The target is a DUF2845 domain-containing protein from Chitinibacteraceae, and the sequence shown may be just one domain of it.

Target sequence: MNIKQFALLIAVCAMPALADDNLRCGNLLVQVGDSTSRVLERCGAPQTRSTSIEPVFATNRRGETDQVGSIEVQRWSYDRGSNQFAARLRFEDGELKRIDYDY

Starting minibinder: DDDDEFYGFYAELTLKLPSKKDPNAVATATFKFKTNLKGKPYSKTIKEPVDPNDPDVEKKAKKKWKKLMKKFKKEVKKKENQ

Here is the predicted structure of the unmutated complex.
């Protein structure tokens, strides 16, 4: 077993399944890192829009976990018509963090 | 046991509106609240129709969400003292 073969296997295993960092809306793209305003401008209003206030936890020096704040999460769902999978977007504090498709 | 420590305070507003794919969907607002009460999860869900043609539907839903959030916190505080 040689080091080159091990390194190649590690690199292949370390590559995530290529999740789409982009969503196509007509001729326009939005991507992870975009603001809610930019996504609205390019993709329009979603069919379903949720806003949540979610707790943020931290562990203190004694190993105790306490809520130390909150984060605003938005979840948008685009049904995208009959010939396309629905797209689901997650924003954290107004920044797009994740794009998932319903297959 | 572990579930009892996790909840903190959670609040959610979901607006569902008709779309091209589902033009006959009933437009709704769903309000969810979760917290820990005496070491156990405590939650409420309220779902109601909204007028999808109201240009202020989101603004009105957010206003109601804030009012319901205050009511939920007061209810939890009362139950904590029982």
């Amino acid at each position: 077993m040689n080091i080159k073969q091990f390194a190649l296997l590690i690199a292949v295993c370390a590559m995530p399944a290529l999740a789409d960092d982009n969503l196509r809306c007509g001729n326009l793209l939005v991507q992870v890192g975009d603001s809610t305003s930019r996504v609205l401008e390019r993709c329009g209003a979603p069919q379903t829009r949720s806003t949540s206030i979610e707790p943020v936890f931290a562990t203190n020096r004694r190993g105790e976990t306490d809520q130390v704040g909150s984060i605003e999460v938005q979840r948008w769902s685009y049904d995208r018509g009959s010939n396309q999978f629905a797209a689901r977007l997650r924003f954290e504090d107004g920044e797009l963090k994740r794009i998932d498709y319903d297959y | 046991d572990d579930d009892d420590e996790f909840y903190g305070f959670y609040a959610e507003l979901t607006l569902k509106l008709p779309s091209k794919k589902d033009p006959n969907a009933v437009a709704t607002a769903t309000f969810k609240f979760k917290t820990n009460l005496k070491g156990k999860p405590y939650s409420k869900t309220i779902k109601e129709p909204v007028d999808p043609n109201d240009p202020d539907v989101e603004k009105k839903a957010k206003k109601k969400w804030k009012k319901l959030m205050k009511k939920f916190k007061k209810e939890v505080k009362k139950k904590e003292n029982q």

The structures and binding effects described here, however plausible, were computed and not measured.

The first trial, E12R, was predicted to destabilize the complex severely. In the starting design, which served as the baseline, Glu12 sat in the binder's first strand and packed against the target's Ser52. With arginine there, no reliable bound arrangement emerged, so there were no new contacts to compare. The substitution both lengthened the side chain and reversed its charge, and either change could have been responsible.

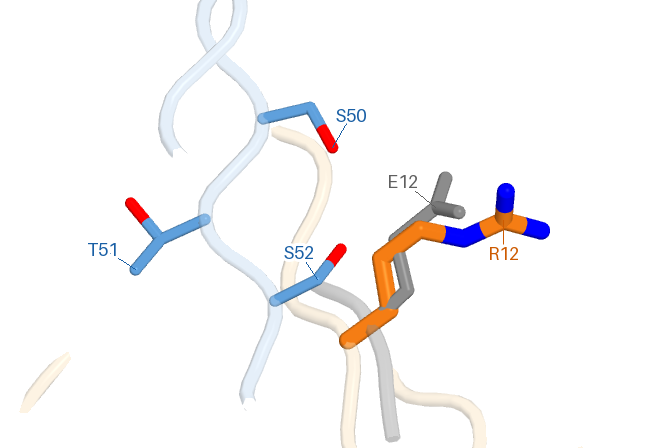
E12R beside the target's Ser50, Thr51 and Ser52, with the old side chain in gray, the new one in orange and target residues in blue. Each close-up shows one of several predicted models, with close polar atoms joined by dashes; the description keeps to bonds found in a majority of the models.

With T14D, two positions along the same strand, the modelled interface deteriorated. Thr14 had rested against the target's Ser50, whereas aspartate only grazed Ser50 and Arg49. The nearby positive charge of Arg49 did not yield a salt bridge. Aspartate is a poor strand former and costly to shield from water, which may explain why it filled this site less well than threonine.

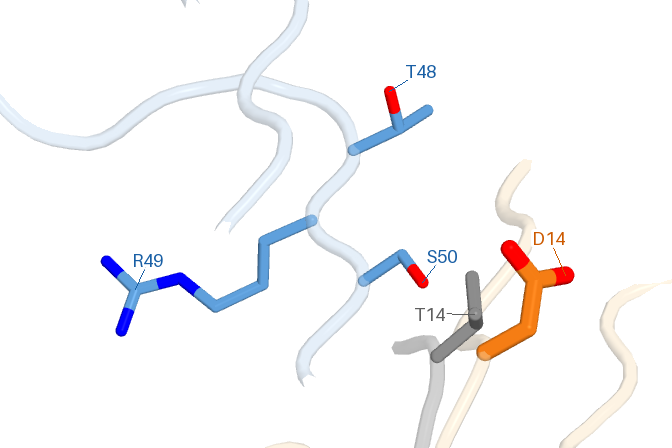
T14D with the target's Thr48, Arg49 and Ser50.

F9W left the predicted stability about the same. Phe9, in the loop leading into the first strand, formed a hydrogen bond from its backbone to the target's Gln67, and tryptophan kept that bond. The larger ring apparently fitted without adding anything useful, so the baseline retained phenylalanine.

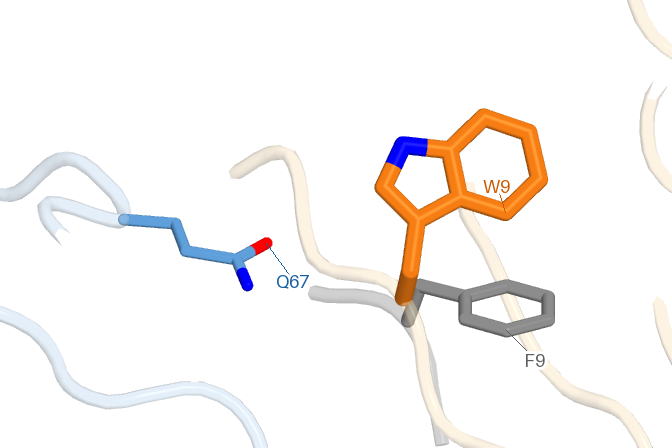
F9W with the target's Gln67.

The neighboring substitution G8P was computed to be unfavorable. Gly8 had lain lightly against the target's Pro55, Phe57 and Gln67. Proline kept only a faint contact with Gln67, and the backbone hydrogen bond from the binder's Phe9 to that residue disappeared. Glycine permits backbone angles that other residues cannot easily adopt, so replacing it probably altered how the loop met the target.

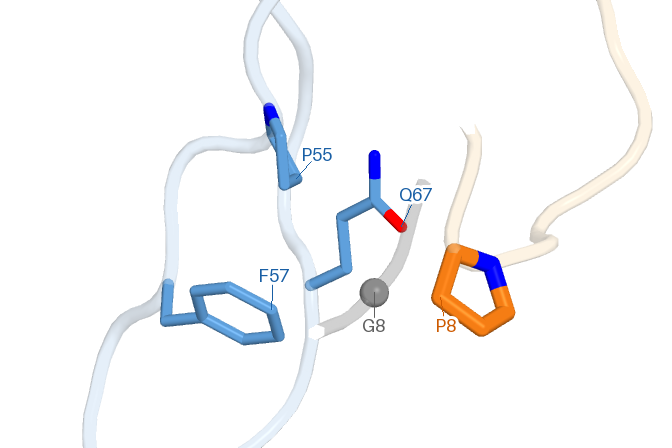
G8P with the target's Pro55, Phe57 and Gln67.

Back on the first strand, T14L made little difference to the ranking and was not kept. Leucine packed against the target's Ser50, as threonine had. Together with the aspartate trial, this suggested that position 14 needed a side chain able to lie against Ser50, but did not depend on threonine's hydroxyl group.

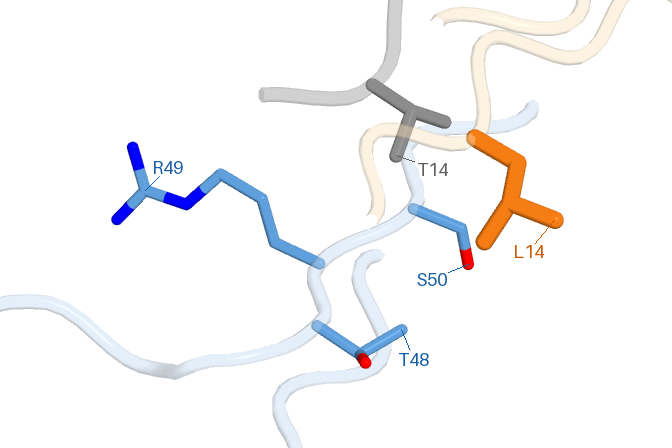
T14L with the target's Thr48, Arg49 and Ser50.

W65Q made the design much less likely to bind, by the model. From the binder's helix, Trp65 had covered the target's Thr51, Ser52 and Ile53. Glutamine still reached Ile53 and formed a hydrogen bond to the backbone of Thr51. The binder also gained a hydrogen bond from Tyr10 to Ser52 and packing of Ala11 on Ile53 and Lys62 on Thr51, while Glu12 lost its contact with Ser52 and Met69 its contact with Ile53. The new interactions apparently could not replace the broad, largely nonpolar surface of the indole ring.

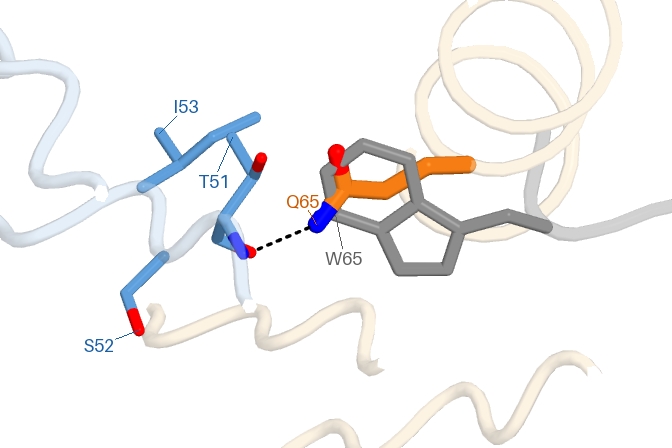
W65Q with the target's Thr51, Ser52 and Ile53.

G8R ranked lower than the baseline. Where glycine had skimmed the target's Pro55, Phe57 and Gln67, arginine skimmed Phe57, Thr65 and Gln67, making no firm interaction despite its reach. Since arginine and proline are so different, their shared outcome pointed toward the loss of glycine's small size or backbone freedom.

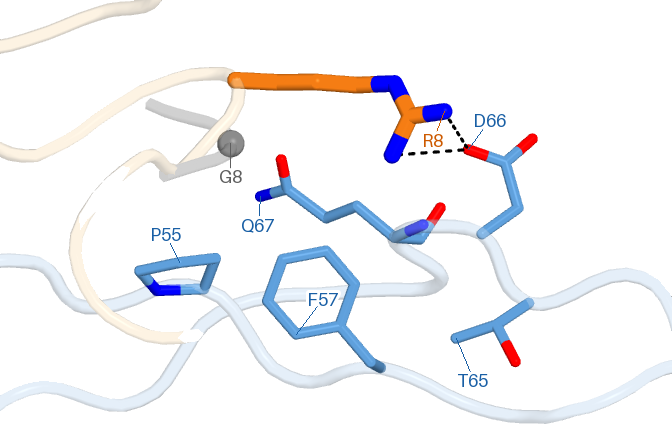
G8R with the target's Pro55, Phe57, Thr65, Asp66 and Gln67.

The substitution F9K was predicted to destabilize the complex. The backbone hydrogen bond to the target's Gln67 was lost, and lysine made only glancing contacts with Ile53 and Pro55. A side chain can influence a bond in which it takes no direct part. As phenylalanine and tryptophan both supported this one, an aromatic ring may have helped to position the loop.

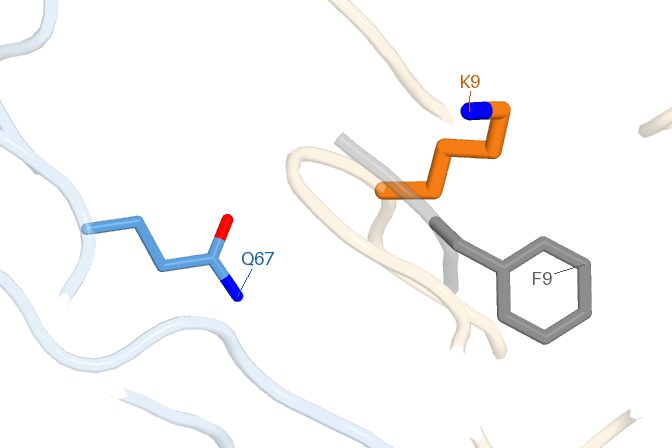
F9K with the target's Gln67.

For M69I, in the binder's helix, the computed effect was roughly neutral. Met69 had packed against the target's Ile53, which the shorter, branched isoleucine scarcely reached. Loosening this contact cost little, suggesting that it mattered less than the coverage supplied by Trp65. Methionine stayed in the baseline.

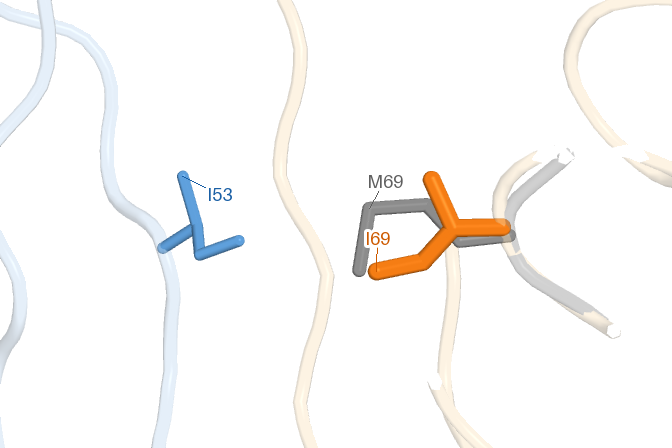
M69I with the target's Ile53, showing the old binder laid onto the new pose.

S19L, in the loop after the first strand, was computed to be unfavorable. Both serine and leucine packed against the target's Gln47, so the contacts did not explain the difference. One possibility was that a bulky hydrophobic side chain suited this polar spot poorly.

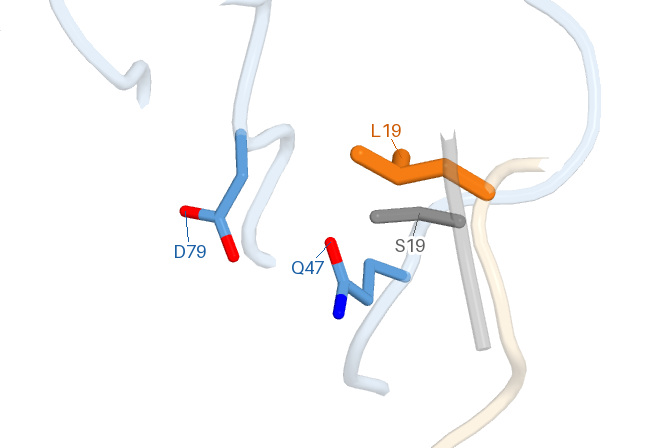
S19L with the target's Gln47 and Asp79.

At the same position, S19G was predicted to stabilize the complex, and it became the new baseline. Glycine gave up serine's packing on the target's Gln47 and only brushed Gln47 and Asp79, but the binder's Lys21 gained a contact with the target's Gly81. The order of glycine, then serine, then leucine suggested that less bulk or more flexibility let this loop settle against the target.

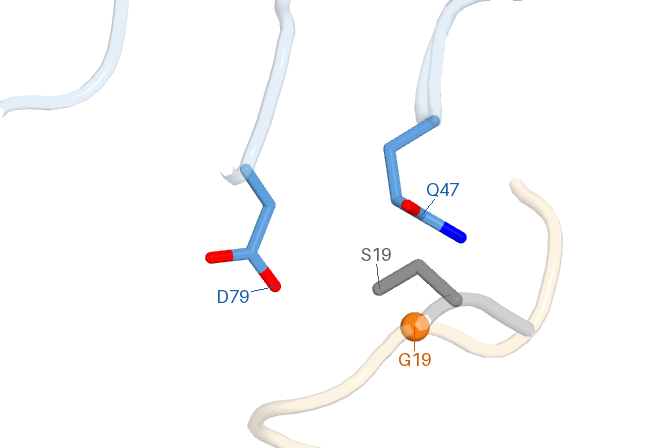
S19G with the target's Gln47 and Asp79.

When E12I was made on the baseline carrying Gly19, the modelled interface deteriorated sharply. Isoleucine packed against the target's Ser52, as glutamate had, but the binder's Tyr10 lost its own contact with Ser52, and Phe9 lost its backbone hydrogen bond to Gln67. Isoleucine usually favors strands, yet that was not enough here. With both a positive and a hydrophobic replacement faring so badly, glutamate's charge or shape seemed important, although no salt bridge to the target accounted for it.

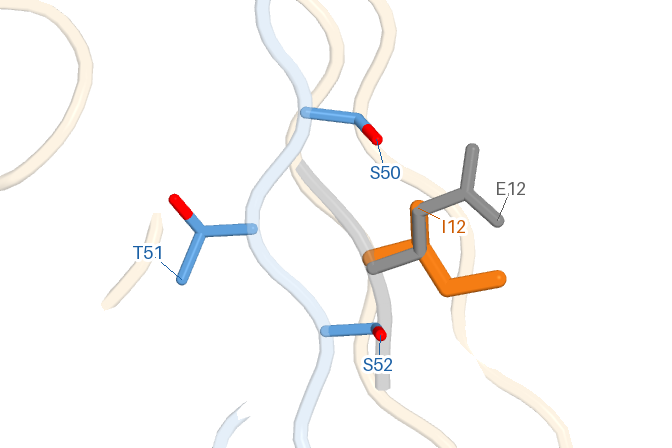
E12I with the target's Ser50, Thr51 and Ser52.

P41D improved the modelled interface and was carried forward alongside Gly19. Position 41 lay in the binder's third strand, where neither proline nor aspartate made a lasting contact with the target. Elsewhere, the backbone hydrogen bond to the target's Gln67 shifted from Phe9 to Gly8. The effect was presumably indirect. Proline lacks a backbone amide hydrogen and can distort a strand, so its removal may have eased the fold, but the contacts did not establish a cause.

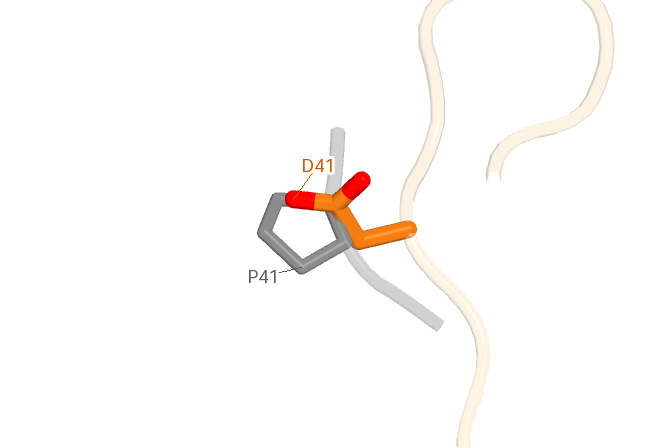
P41D, with no target residue close enough to be drawn.

Y10F ranked about level with this new baseline and was not adopted. Tyr10, in the first strand, had packed against the target's Ser52 and Glu54, and phenylalanine kept only the Glu54 contact. The tyrosine hydroxyl and the contact with Ser52 therefore appeared dispensable while the ring remained.

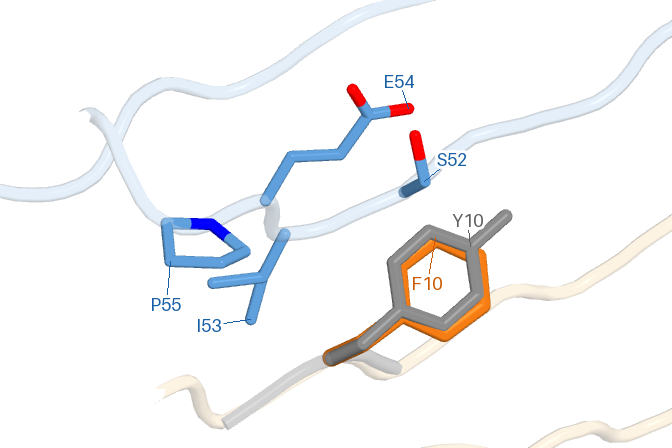
Y10F with the target's Ser52, Ile53, Glu54 and Pro55.

After D22K, the design was about as likely to bind as before, by the model. Neither side chain at this loop position engaged the target consistently, which probably explained why reversing the charge mattered so little. The baseline kept aspartate.

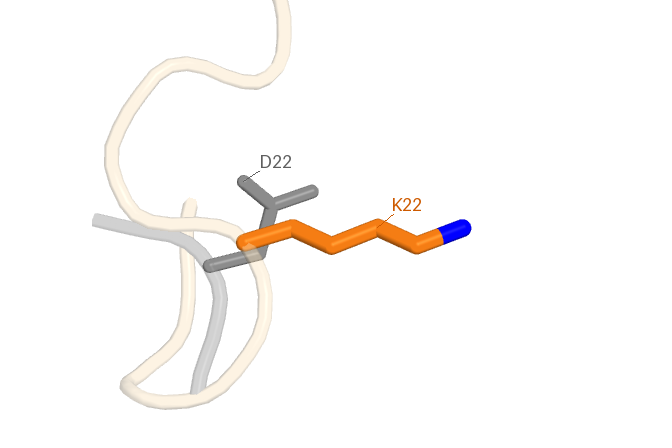
D22K, with no target residue close enough to be drawn.

L13G produced no appreciable change in predicted stability, and leucine was retained. Leu13, in the first strand, had formed a backbone-to-backbone hydrogen bond with the target's Thr51, and glycine preserved it. The binder's Thr14 gained a hydrogen bond to Ser50 and Lys20 a contact with Gly81, while Trp65 lost its contact with Ser52. Position 13 seemed to contribute mainly through its backbone, although these small rearrangements may have offset the missing side chain.

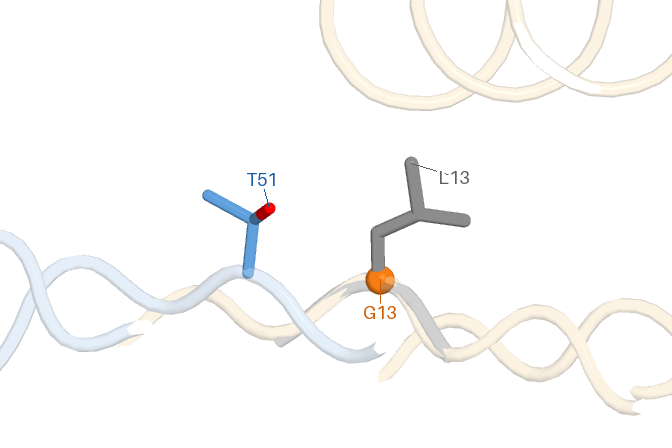
L13G with the target's Thr51.

G8T was computed to be strongly unfavorable. In this baseline, Gly8 itself supplied the backbone hydrogen bond to the target's Gln67. Threonine lost that bond and packed against Phe57 instead, while the binder's Tyr7 lost its contact with Phe57 and Trp65 its contact with Ser52. The added side chain appeared to displace useful interactions. As with proline and arginine, the result was consistent with a loop that needed glycine's compactness or flexibility.

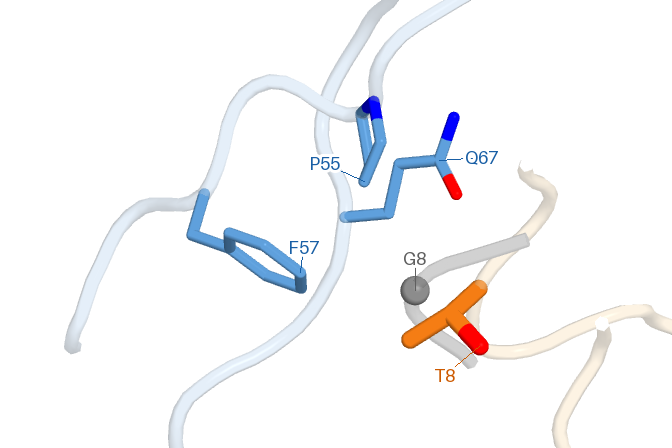
G8T with the target's Pro55, Phe57 and Gln67.

L15D ranked far lower than the baseline. Leu15, in the first strand, had formed a backbone-to-backbone hydrogen bond with the target's Arg49, and with aspartate no dependable pose was found. An acidic residue might look like a natural partner for arginine, but the original bond involved only main-chain atoms. Aspartate may have disrupted the strand or introduced charge into a nonpolar environment, though without a pose this remained uncertain.

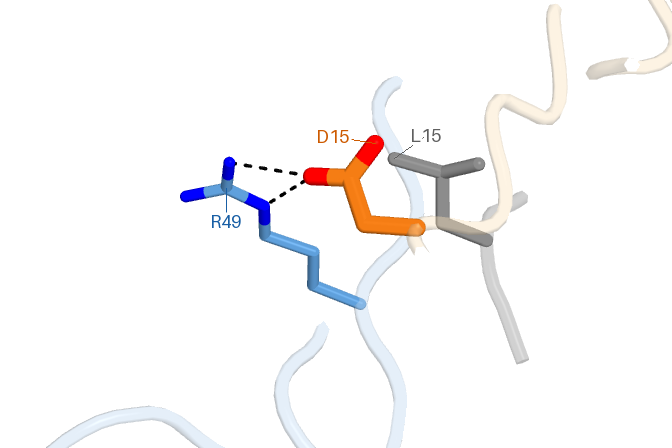
L15D with the target's Arg49.

The best design overall combined S19G and P41D. It ranked higher than the starting design, and its interface was predicted with confidence.

Best design: DDDDEFYGFYAELTLKLPGKKDPNAVATATFKFKTNLKGKDYSKTIKEPVDPNDPDVEKKAKKKWKKLMKKFKKEVKKKENQ

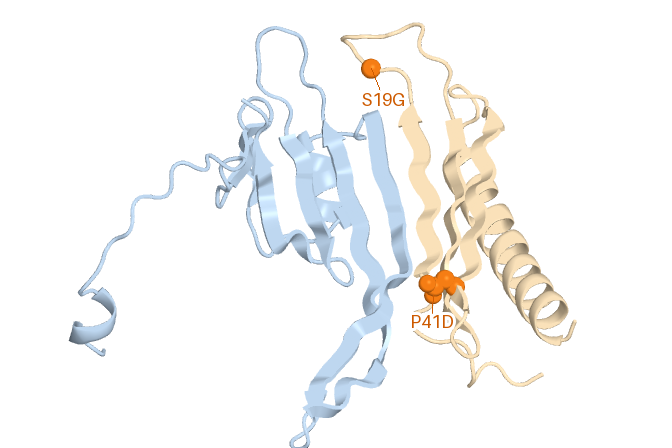
The whole final complex, with the target in pale blue, the binder in pale orange and the side chains that differ from the start as orange spheres.

Against this target, the predictions favor a binder that pairs a strand with the target's own. The backbones of the binder's Ala11, Leu13, Leu15 and Leu17 bonded to the target's Ile53, Thr51, Arg49 and Gln47, respectively. Along that strand, the preferred side chains are glutamate at position 12, against Ser52, and an uncharged residue such as threonine or leucine at 14, against Ser50. Either tyrosine or phenylalanine can serve at 10, against Glu54. Position 13 tolerated losing its side chain, whereas leucine is best kept at 15.

From the helix, the predictions favor a large aromatic side chain at position 65, covering the target's Thr51 to Ile53, with either methionine or isoleucine at 69. The binder's Glu58 formed a salt bridge with Arg49, though its importance was not tested.

In the flanking loops, the model prefers glycine at position 8, near the target's Gln67, an aromatic residue at 9, and glycine at 19, near Gln47. In the best design these loops also placed Tyr7 against the target's Phe57 and bonded the backbone of Lys21 to Asp79. Away from the interface, aspartate is favored over proline at 41. The changes predicted to be worth avoiding are added bulk at 8 or 19, lysine at 9, arginine or isoleucine at 12, aspartate at 14 or 15, and trading the ring of Trp65 for a smaller polar side chain.